Designing a nanobody against a four-helix bundle protein

The target is a four-helix bundle protein from Rhodospirillales, possibly one domain of a larger chain. The site the nanobody faces is mostly helical, with an adjoining loop.

Target sequence: MLLEVIYGELRDMWLVESQYEFSRFWLGQSRSYMSCAKARKRQPSLLVLMRLSQRLTSISAKYAAVATTEMERVNCYRLAALSDQVGNALGHQLLSGG

Starting nanobody: EVQLVESGGGLVQPGGSLRLSCAASGFTFDSFDRIGWVRRAPGKGEELVAYLAILLGYTDYADSVKGRFTISADISKNTAYLQMNSLRVEDTAVYYCAKGGGVDDGGTVHWGQGTLVTVSS

Structure prediction before any mutation:
């Protein structure tokens, strides 16, 4: 599931500490969104993907502005890769609707 | 030596306000830090009342204090804050500042010594 992959990567980079934080900050949804989506095997809506993409872009810029260690610089590339993954999912969903 | 020192506690009447401070020494707060305020009331366990992820600007609050407490940090002053408004008797507790989980310290949580807040008529 795309959202689980994104969550796991962000958690490994210390950019999220719980599924509640992920749901609220990264997805712009209620605290229970991720647990409910996982339980129901629900795919994210276009709106959720757009909000996640906006957050990734914003936080990636903030992260790059303050990154100083080698691990932090590596995380800049990881964030760019996540942004690409979400952008690809958005594009696929938009084209599929047409 | 890394140290967090809380201040600003005291005796206040119900409905009053206090601002707690948490000053860092031996290190500086940075954008990657996450700050928590935890309280322990007499005979009760610990409760995380406020949480801030500085880089994200993300805050979260316990339901018991939501709308009344505000967490913030000022990196330039190396200090985090908890603004407590509309205080109630049940807010009486020792309040601890905690700094946690960054890439540079492997997720270690640092705690202050606590500051007592007493809300009483």
């Amino acid at each position: 599931m795309l959202l689980e992959v994104i969550y796991g990567e962000l958690r490994d980079m210390w950019l999220v500490e719980s599924q509640y934080e992920f749901s609220r900050f990264w997805l712009g949804q209620s605290r229970s969104y991720m647990s409910c989506a996982k339980a129901r095997k629900r795919q994210p809506s276009l709106l959720v993907l757009m909000r996640l993409s906006q957050r990734l872009t914003s936080i990636s810029a903030k992260y790059a502005a303050v990154a100083t260690t080698e691990m932090e610089r590596v995380n800049c590339y990881r964030l760019a890769a996540l942004s690409d993954q979400v952008g690809n999912a958005l594009g696929h969903q938009l084209l599929s609707g047409g | 030596e890394v140290q967090l020192v809380e201040s600003g506690g005291g005796l206040v009447q119900p409905g009053g306000s206090l601002r707690l401070s948490c000053a860092a020494s031996g290190f500086t707060f940075d954008s990657f830090d996450r700050i928590g305020w935890v309280r322990r009331a007499p005979g009760k366990g610990e409760e995380l009342v406020a949480y801030l992820a500085i880089l994200l600007g993300y805050t979260d609050y316990a339901d018991s204090v939501k709308g009344r407490f505000t967490i913030s940090a000022d990196i330039s002053k190396n200090t985090a804050y908890l603004q407590m408004n509309s205080l109630r008797v049940e807010d009486t507790a020792v309040y601890y500042c905690a700094k946690g989980g960054g890439v540079d310290d492997g997720g270690t949580v640092h705690w202050g010594q606590g500051t007592l807040v007493t809300v009483s008529s």

On the target, the loop supplies W14, L15 and E17, while the helices supply E21, R24 and F25, then I59, K62, Y63 and V66, then M71 and E72. Each chain is numbered sequentially, without an antibody numbering scheme. All structures and binding effects here are model predictions, and experiments might show something different.

Each round makes one or more mutations in the template, the best nanobody so far, beginning with the starting design. Target residues are always identified as such, and all others belong to the nanobody.

1. Is binding lost with Y58S? Yes, predicted binding declines sharply. In the template, Y58 of CDR2 lies against target E21, R24 and F25 and hydrogen-bonds to that arginine. With serine, the nanobody cannot be placed reliably on the target. Serine keeps a hydroxyl but has neither the ring nor the reach of tyrosine, which probably leaves this patch uncovered. Y58 stays.

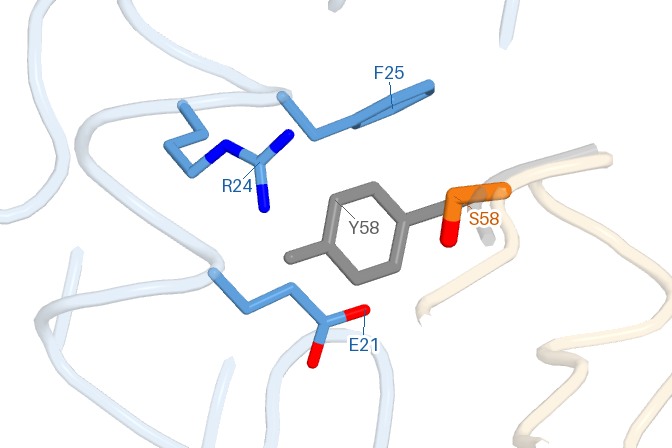
Y58S beside target E21, R24 and F25, with the old side chain in gray, the new one in orange and target residues in blue. Dashes in these pictures mark polar contacts in a single prediction; the text follows the consensus of the predictions, so the two can differ.

2. Is the F32S/L56F variant going to bind the target worse? Yes, it is predicted to bind far worse. F32 in CDR1 normally rests against target Y63, V66 and E72, and L56 in CDR2 against target F25 and I59. The variant has no dependable binding geometry. Removing a ring at 32 could leave a gap, and adding one at 56 could crowd the interface, but this round cannot separate the effects. Neither mutation is kept.

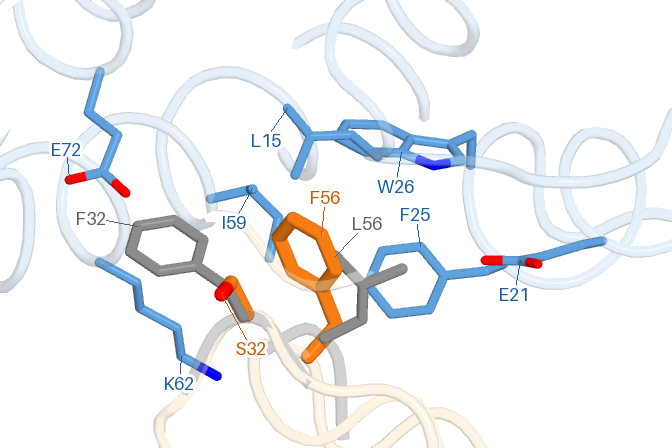
F32S/L56F laid onto the template's pose, with target residues including F25, I59, K62 and E72.

3. Which direction does binding move with L55W/G101L? Downward, in the prediction. L55 in CDR2 leans on target K62, whereas tryptophan spreads across target L15, I59, K62 and Y63 and adds a backbone hydrogen bond to the lysine. In CDR3, G101 grazes target W14, and leucine only grazes target E17 and S18. The nanobody shifts: D104 reaches target Q19, F32 trades target V66 and E72 for W14, and Y58 loses its hydrogen bond to target R24. The new contacts seem not to repay the disturbance, and the template stands.

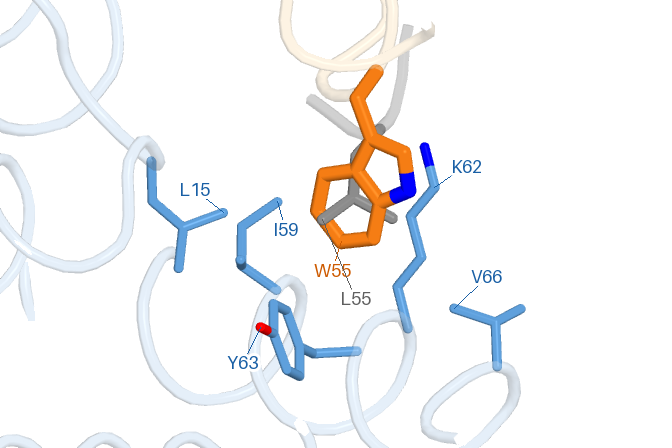
L55W with target L15, I59, K62, Y63 and V66.

4. Is binding lost with V103P? No, it is predicted to be preserved. V103 in CDR3 sits against target W14 and M71, and proline meets the same residues. Both side chains are compact and nonpolar, which may make them interchangeable here. With no clear gain, the template keeps valine.

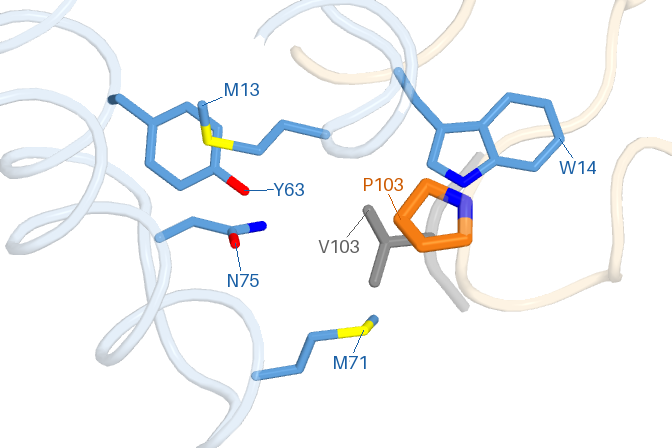
V103P near target M13, W14, Y63, M71 and N75.

5. Is the R34Y/Y58A variant going to bind the target worse? Yes, far worse, as modelled. R34 in CDR1 forms salt bridges with target E17 and E21 and hydrogen-bonds to the backbone of target W14 and L15. Tyrosine removes its charge, while alanine removes the ring that covers target E21, R24 and F25. No trustworthy complex emerges. Losing Y58 was already very costly in round 1, so the share due to R34Y is unknown. Both mutations are dropped.

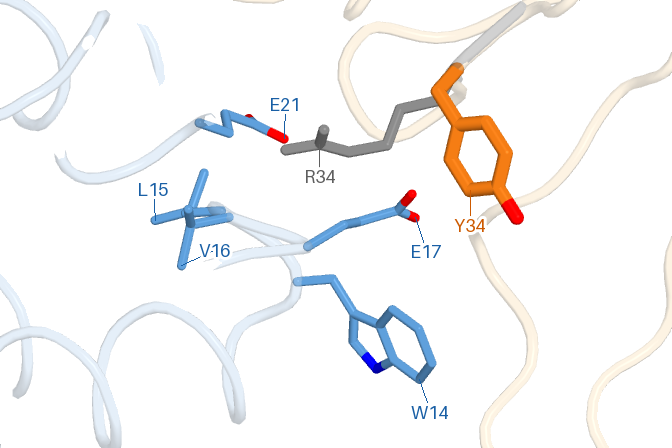
R34Y laid onto the template's pose, beside target W14, L15, V16, E17 and E21.

6. Which direction does binding move with G101H? Nowhere; computed binding stays about flat. Histidine settles against target W14, which glycine only brushes, but V103 loses its own contact with that tryptophan. One CDR3 contact may simply be replacing another, and the mutation is not carried forward.

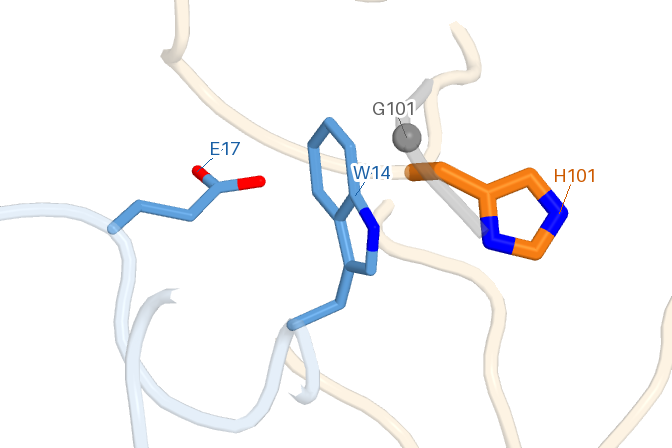
G101H with target W14 and E17.

7. Is binding lost with G100K? No, the prediction is a gain. G100 in CDR3 has no lasting contact with the target. Lysine reaches across to lie against target W14 and E17 and forms a salt bridge with the glutamate. Its hydrocarbon stem and positive tip plausibly suit a spot where an aromatic ring sits beside an acid. The G100K variant becomes the template.

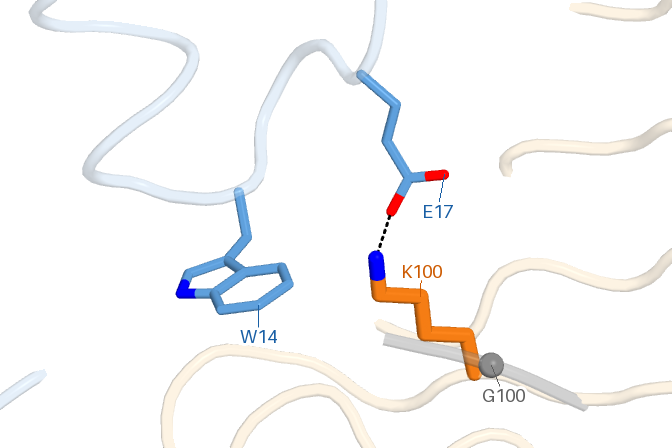
G100K with target W14 and E17.

8. Is the R34H variant going to bind the target worse? Yes, it is expected to bind worse. In this template, R34 touches target E17, forms a salt bridge with target E21 and hydrogen-bonds to the backbone of target L15. Histidine manages only a hydrogen bond to the backbone of target W14, and Y51 in CDR2 loses its hydrogen bond to target E17. Shorter and mostly neutral, histidine is probably a poorer partner for this acidic patch. R34 stays.

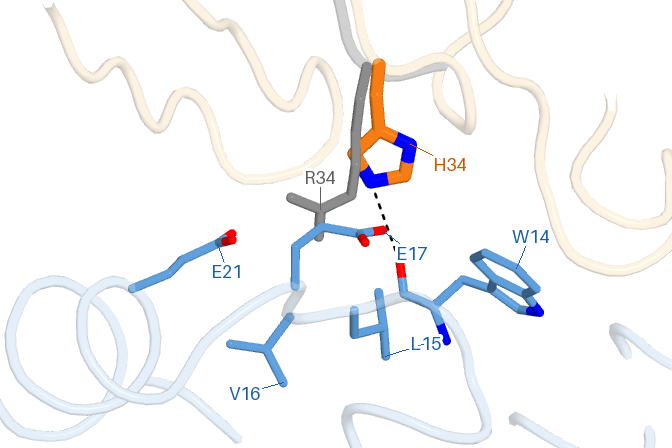
R34H beside target W14, L15, V16, E17 and E21.

9. Which direction does binding move with D30N/I54L? Neither way; predicted binding is about level. Position 30 in CDR1 and position 54 in CDR2 make no persistent contact with the target before or after, which may be why these conservative mutations are tolerated. A salt bridge appears elsewhere, between D63 and target R31, without evident benefit. The template is unchanged.

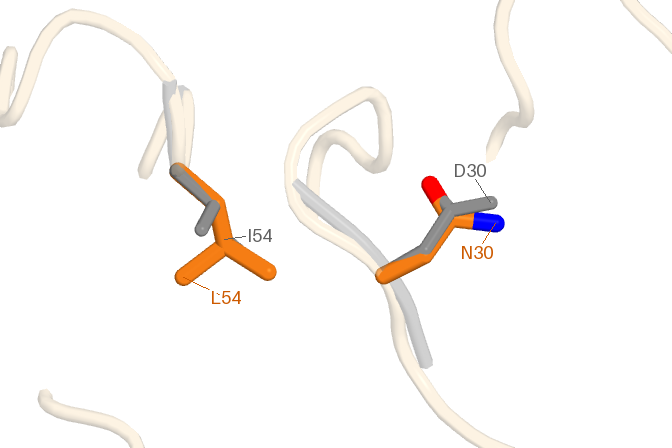
D30N/I54L, with no target residue close enough to be drawn.

10. Is binding lost with L56W? Yes, modelled binding falls steeply. Leucine nestles against target F25 and I59, but with tryptophan no convincing bound arrangement is found. Both residues are hydrophobic, so size and shape are the likelier problem: the broad, rigid indole may not fit where leucine does. L56 is retained.

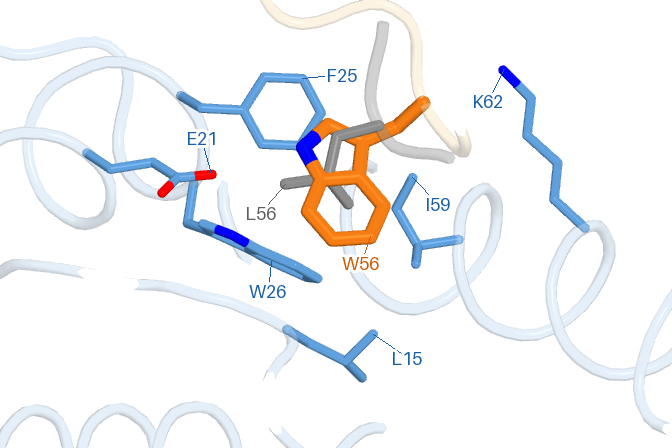
L56W among target L15, E21, F25, W26, I59 and K62.

11. Is the L55H variant going to bind the target worse? Yes, the prediction is far worse. L55 now lies along target K62 and Y63, where a lysine stem and an aromatic ring offer nonpolar surface. With histidine, the nanobody's position on the target becomes uncertain, leaving no new contacts to interpret. A polar ring may be a poor match for that surface, and the mutation is discarded.

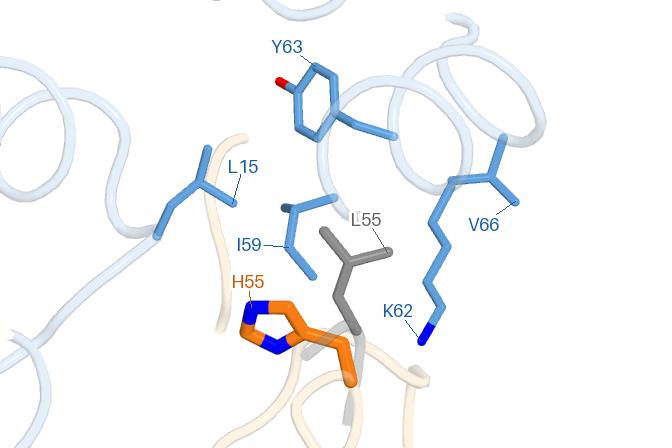
L55H with target L15, I59, K62, Y63 and V66.

12. Which direction does binding move with L55V? Sharply downward, as computed. Where leucine presses against target K62 and Y63, valine only skims target L15, I59 and K62. Valine is nonpolar too, but is a carbon shorter and branches closer to the backbone. Together with the histidine result, this suggests that position 55 needs both reach and nonpolar character. The template keeps leucine.

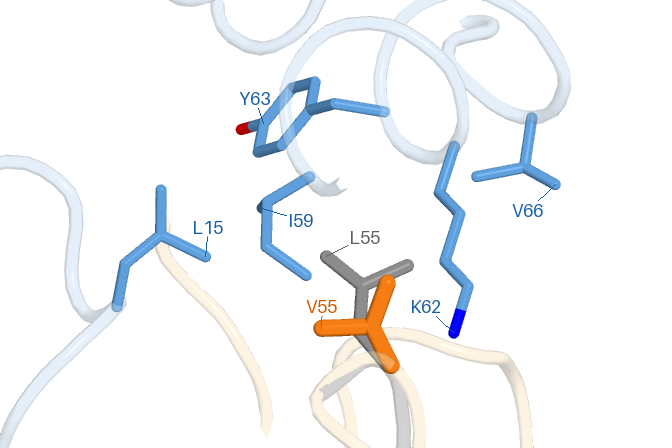
L55V with target L15, I59, K62, Y63 and V66.

13. Is binding lost with V103P, now that the template carries K100? No, predicted binding is again preserved. Proline holds valine's contacts with target W14 and M71, although K100 no longer rests on the tryptophan. That loss has no clear cost, hinting that the lysine's salt bridge matters more than its contact with the ring. Proline is not adopted.

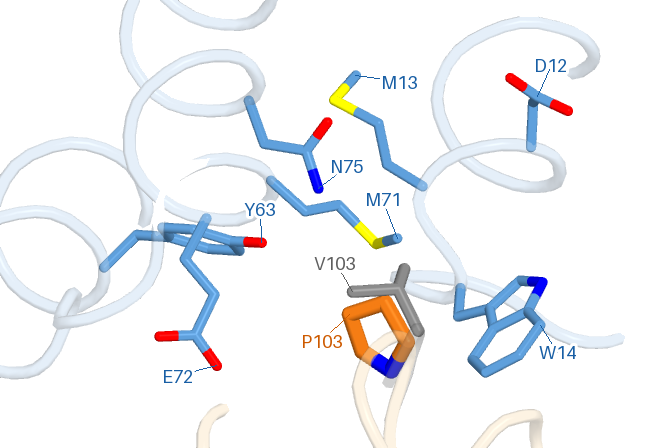
V103P near target residues including M13, W14, M71 and E72.

14. Is the V103M variant going to bind the target worse? No, it is predicted to bind better. Methionine keeps valine's contacts with target W14 and M71 and extends to target M13. A longer, flexible side chain may follow this nonpolar surface more closely than valine or proline can. Other contacts rearrange too: R34 gains a salt bridge to target E17 but loses its hydrogen bond to the backbone of target L15, K100 comes off target W14, and D104 loses a hydrogen bond to target T69. V103M joins G100K in the template.

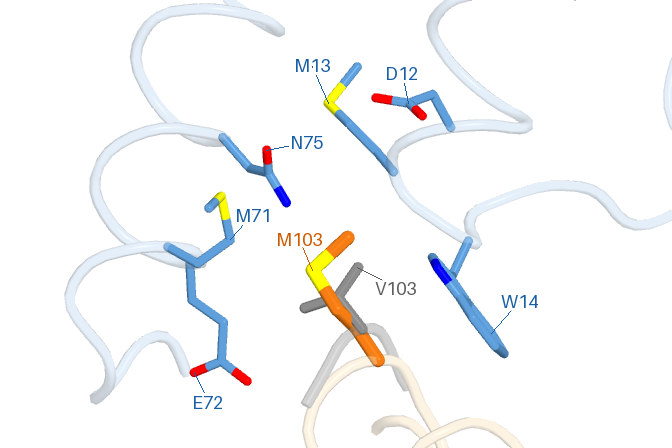
V103M near target residues including M13, W14, M71 and E72.

15. Which direction does binding move with G101N/D104S? Upward, according to the prediction. In CDR3, D104 holds a negative charge close to target E72, whereas serine is neutral and makes no sustained contact. Asparagine at 101 only brushes target W14, as glycine does, and M103 slips away from target M13. Relief of charge repulsion is a plausible explanation, but neither mutation is tested alone, so the gain belongs to the pair. Both enter the template.

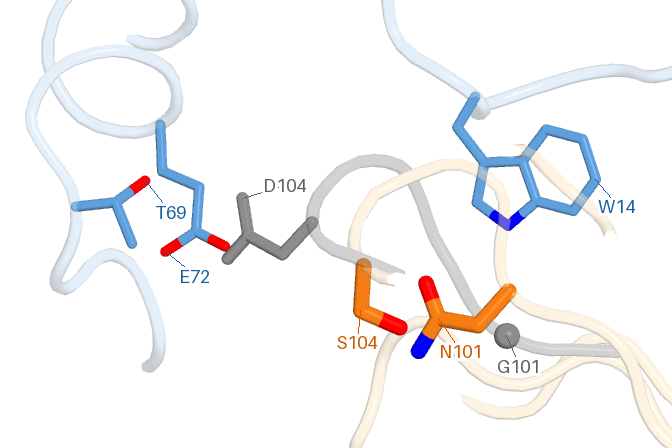
G101N/D104S with target W14, T69 and E72.

16. Is binding lost with Y58H? Yes, computed binding declines greatly. Histidine still meets target E21 and F25, but loses tyrosine's packing and hydrogen bond with target R24. Further off, F32 exchanges target E72 for L15 and K62, S31 leaves target V66, and L55 leaves target K62, though R34 regains its bond to the backbone of target L15. Serine and histidine both fall short, suggesting that this site favors tyrosine's full ring with a hydroxyl at its tip. Y58 stays.

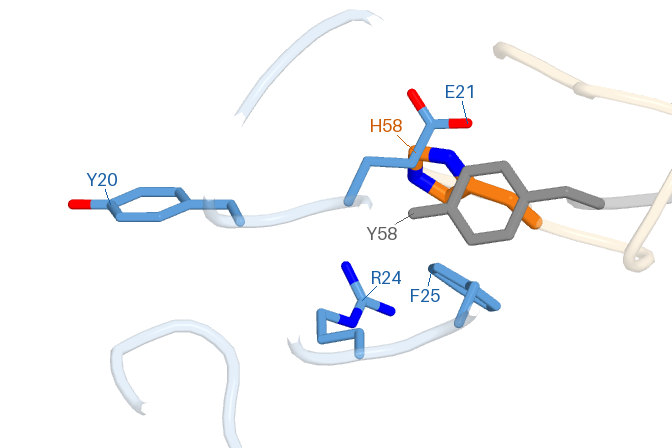
Y58H beside target Y20, E21, R24 and F25.

17. Is the F32R/N101G variant going to bind the target worse? Yes, much worse in the model. Arginine keeps the contacts of F32 with target V66 and E72, adding a salt bridge to that glutamate and hydrogen bonds to target T68 and the backbone of target V66. However, the contact with target Y63 and a backbone hydrogen bond to target W14 disappear. S31 also leaves target V66, while M103 regains target M13. Position 101 grazes target W14 either way. Losing the aromatic ring may outweigh the new polar bonds, but N101G also undoes part of round 15, so the cause is not isolated. Neither is kept.

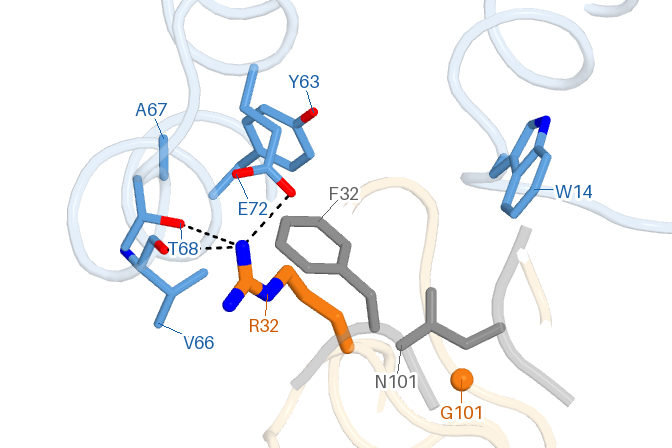
F32R/N101G with target W14, Y63, V66, A67, T68 and E72.

18. Which direction does binding move with L56Y? Far downward, as predicted. Leucine sits among target L15, F25 and I59. Tyrosine keeps the latter contacts and hydrogen-bonds to target E21 and the backbone of target L15. R34 also bonds to that backbone, and K100 settles against target E17. These contacts do not explain the decline. As with tryptophan, an aromatic ring may simply be too bulky here. L56 stays.

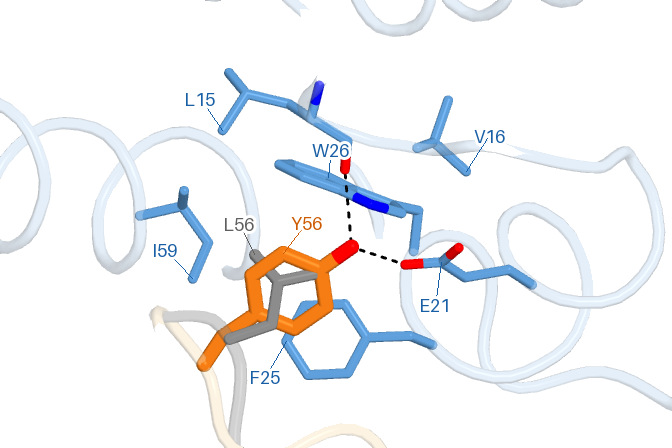
L56Y among target L15, V16, E21, F25, W26 and I59.

The best design overall is the template from round 15. It carries G100K/G101N/V103M/D104S, all in CDR3, and is predicted to bind far better than the starting nanobody.

Final nanobody: EVQLVESGGGLVQPGGSLRLSCAASGFTFDSFDRIGWVRRAPGKGEELVAYLAILLGYTDYADSVKGRFTISADISKNTAYLQMNSLRVEDTAVYYCAKKNGMSDGGTVHWGQGTLVTVSS

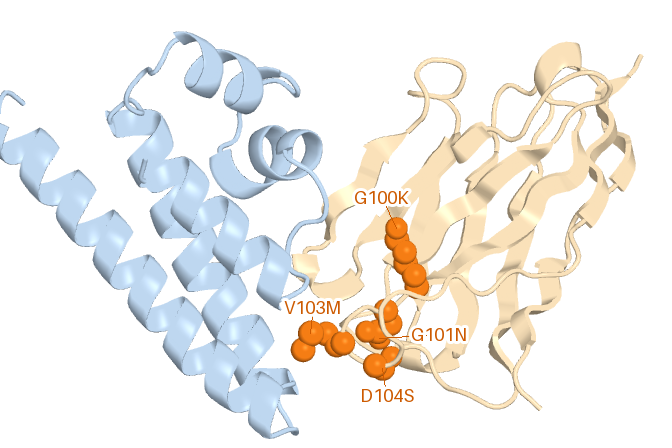
The whole final complex, with the target in pale blue, the nanobody in pale orange and the side chains that differ from the start as orange spheres.

Against this target, the predictions favor keeping the core contacts of CDR1 and CDR2. Tyrosine at 58 covers target E21, R24 and F25. Leucines at 55 and 56 supply medium-sized nonpolar side chains, the first against target K62 and the second among target L15, F25 and I59. Arginine at 34 pairs with target E17 and E21. Phenylalanine at 32 appears to suit target Y63 and V66, although it is only ever changed alongside another residue. The hydrogen bond from Y51 to target E17 and the salt bridge from D60 to target R24 are also present, but their worth is untested.

In CDR3, the predictions favor a long, positive side chain at 100 facing target E17, and a flexible, nonpolar one at 103 against target W14 and M71. They also favor asparagine at 101 together with serine at 104, a pairing that takes a negative charge away from target E72.

The same predictions argue against replacing Y58 with something smaller, putting a short or polar residue at 55, placing an aromatic ring at 56, or giving up the charge and reach of R34. Extra contacts alone do not ensure better predicted binding, especially when they come at the expense of the fit at these core positions.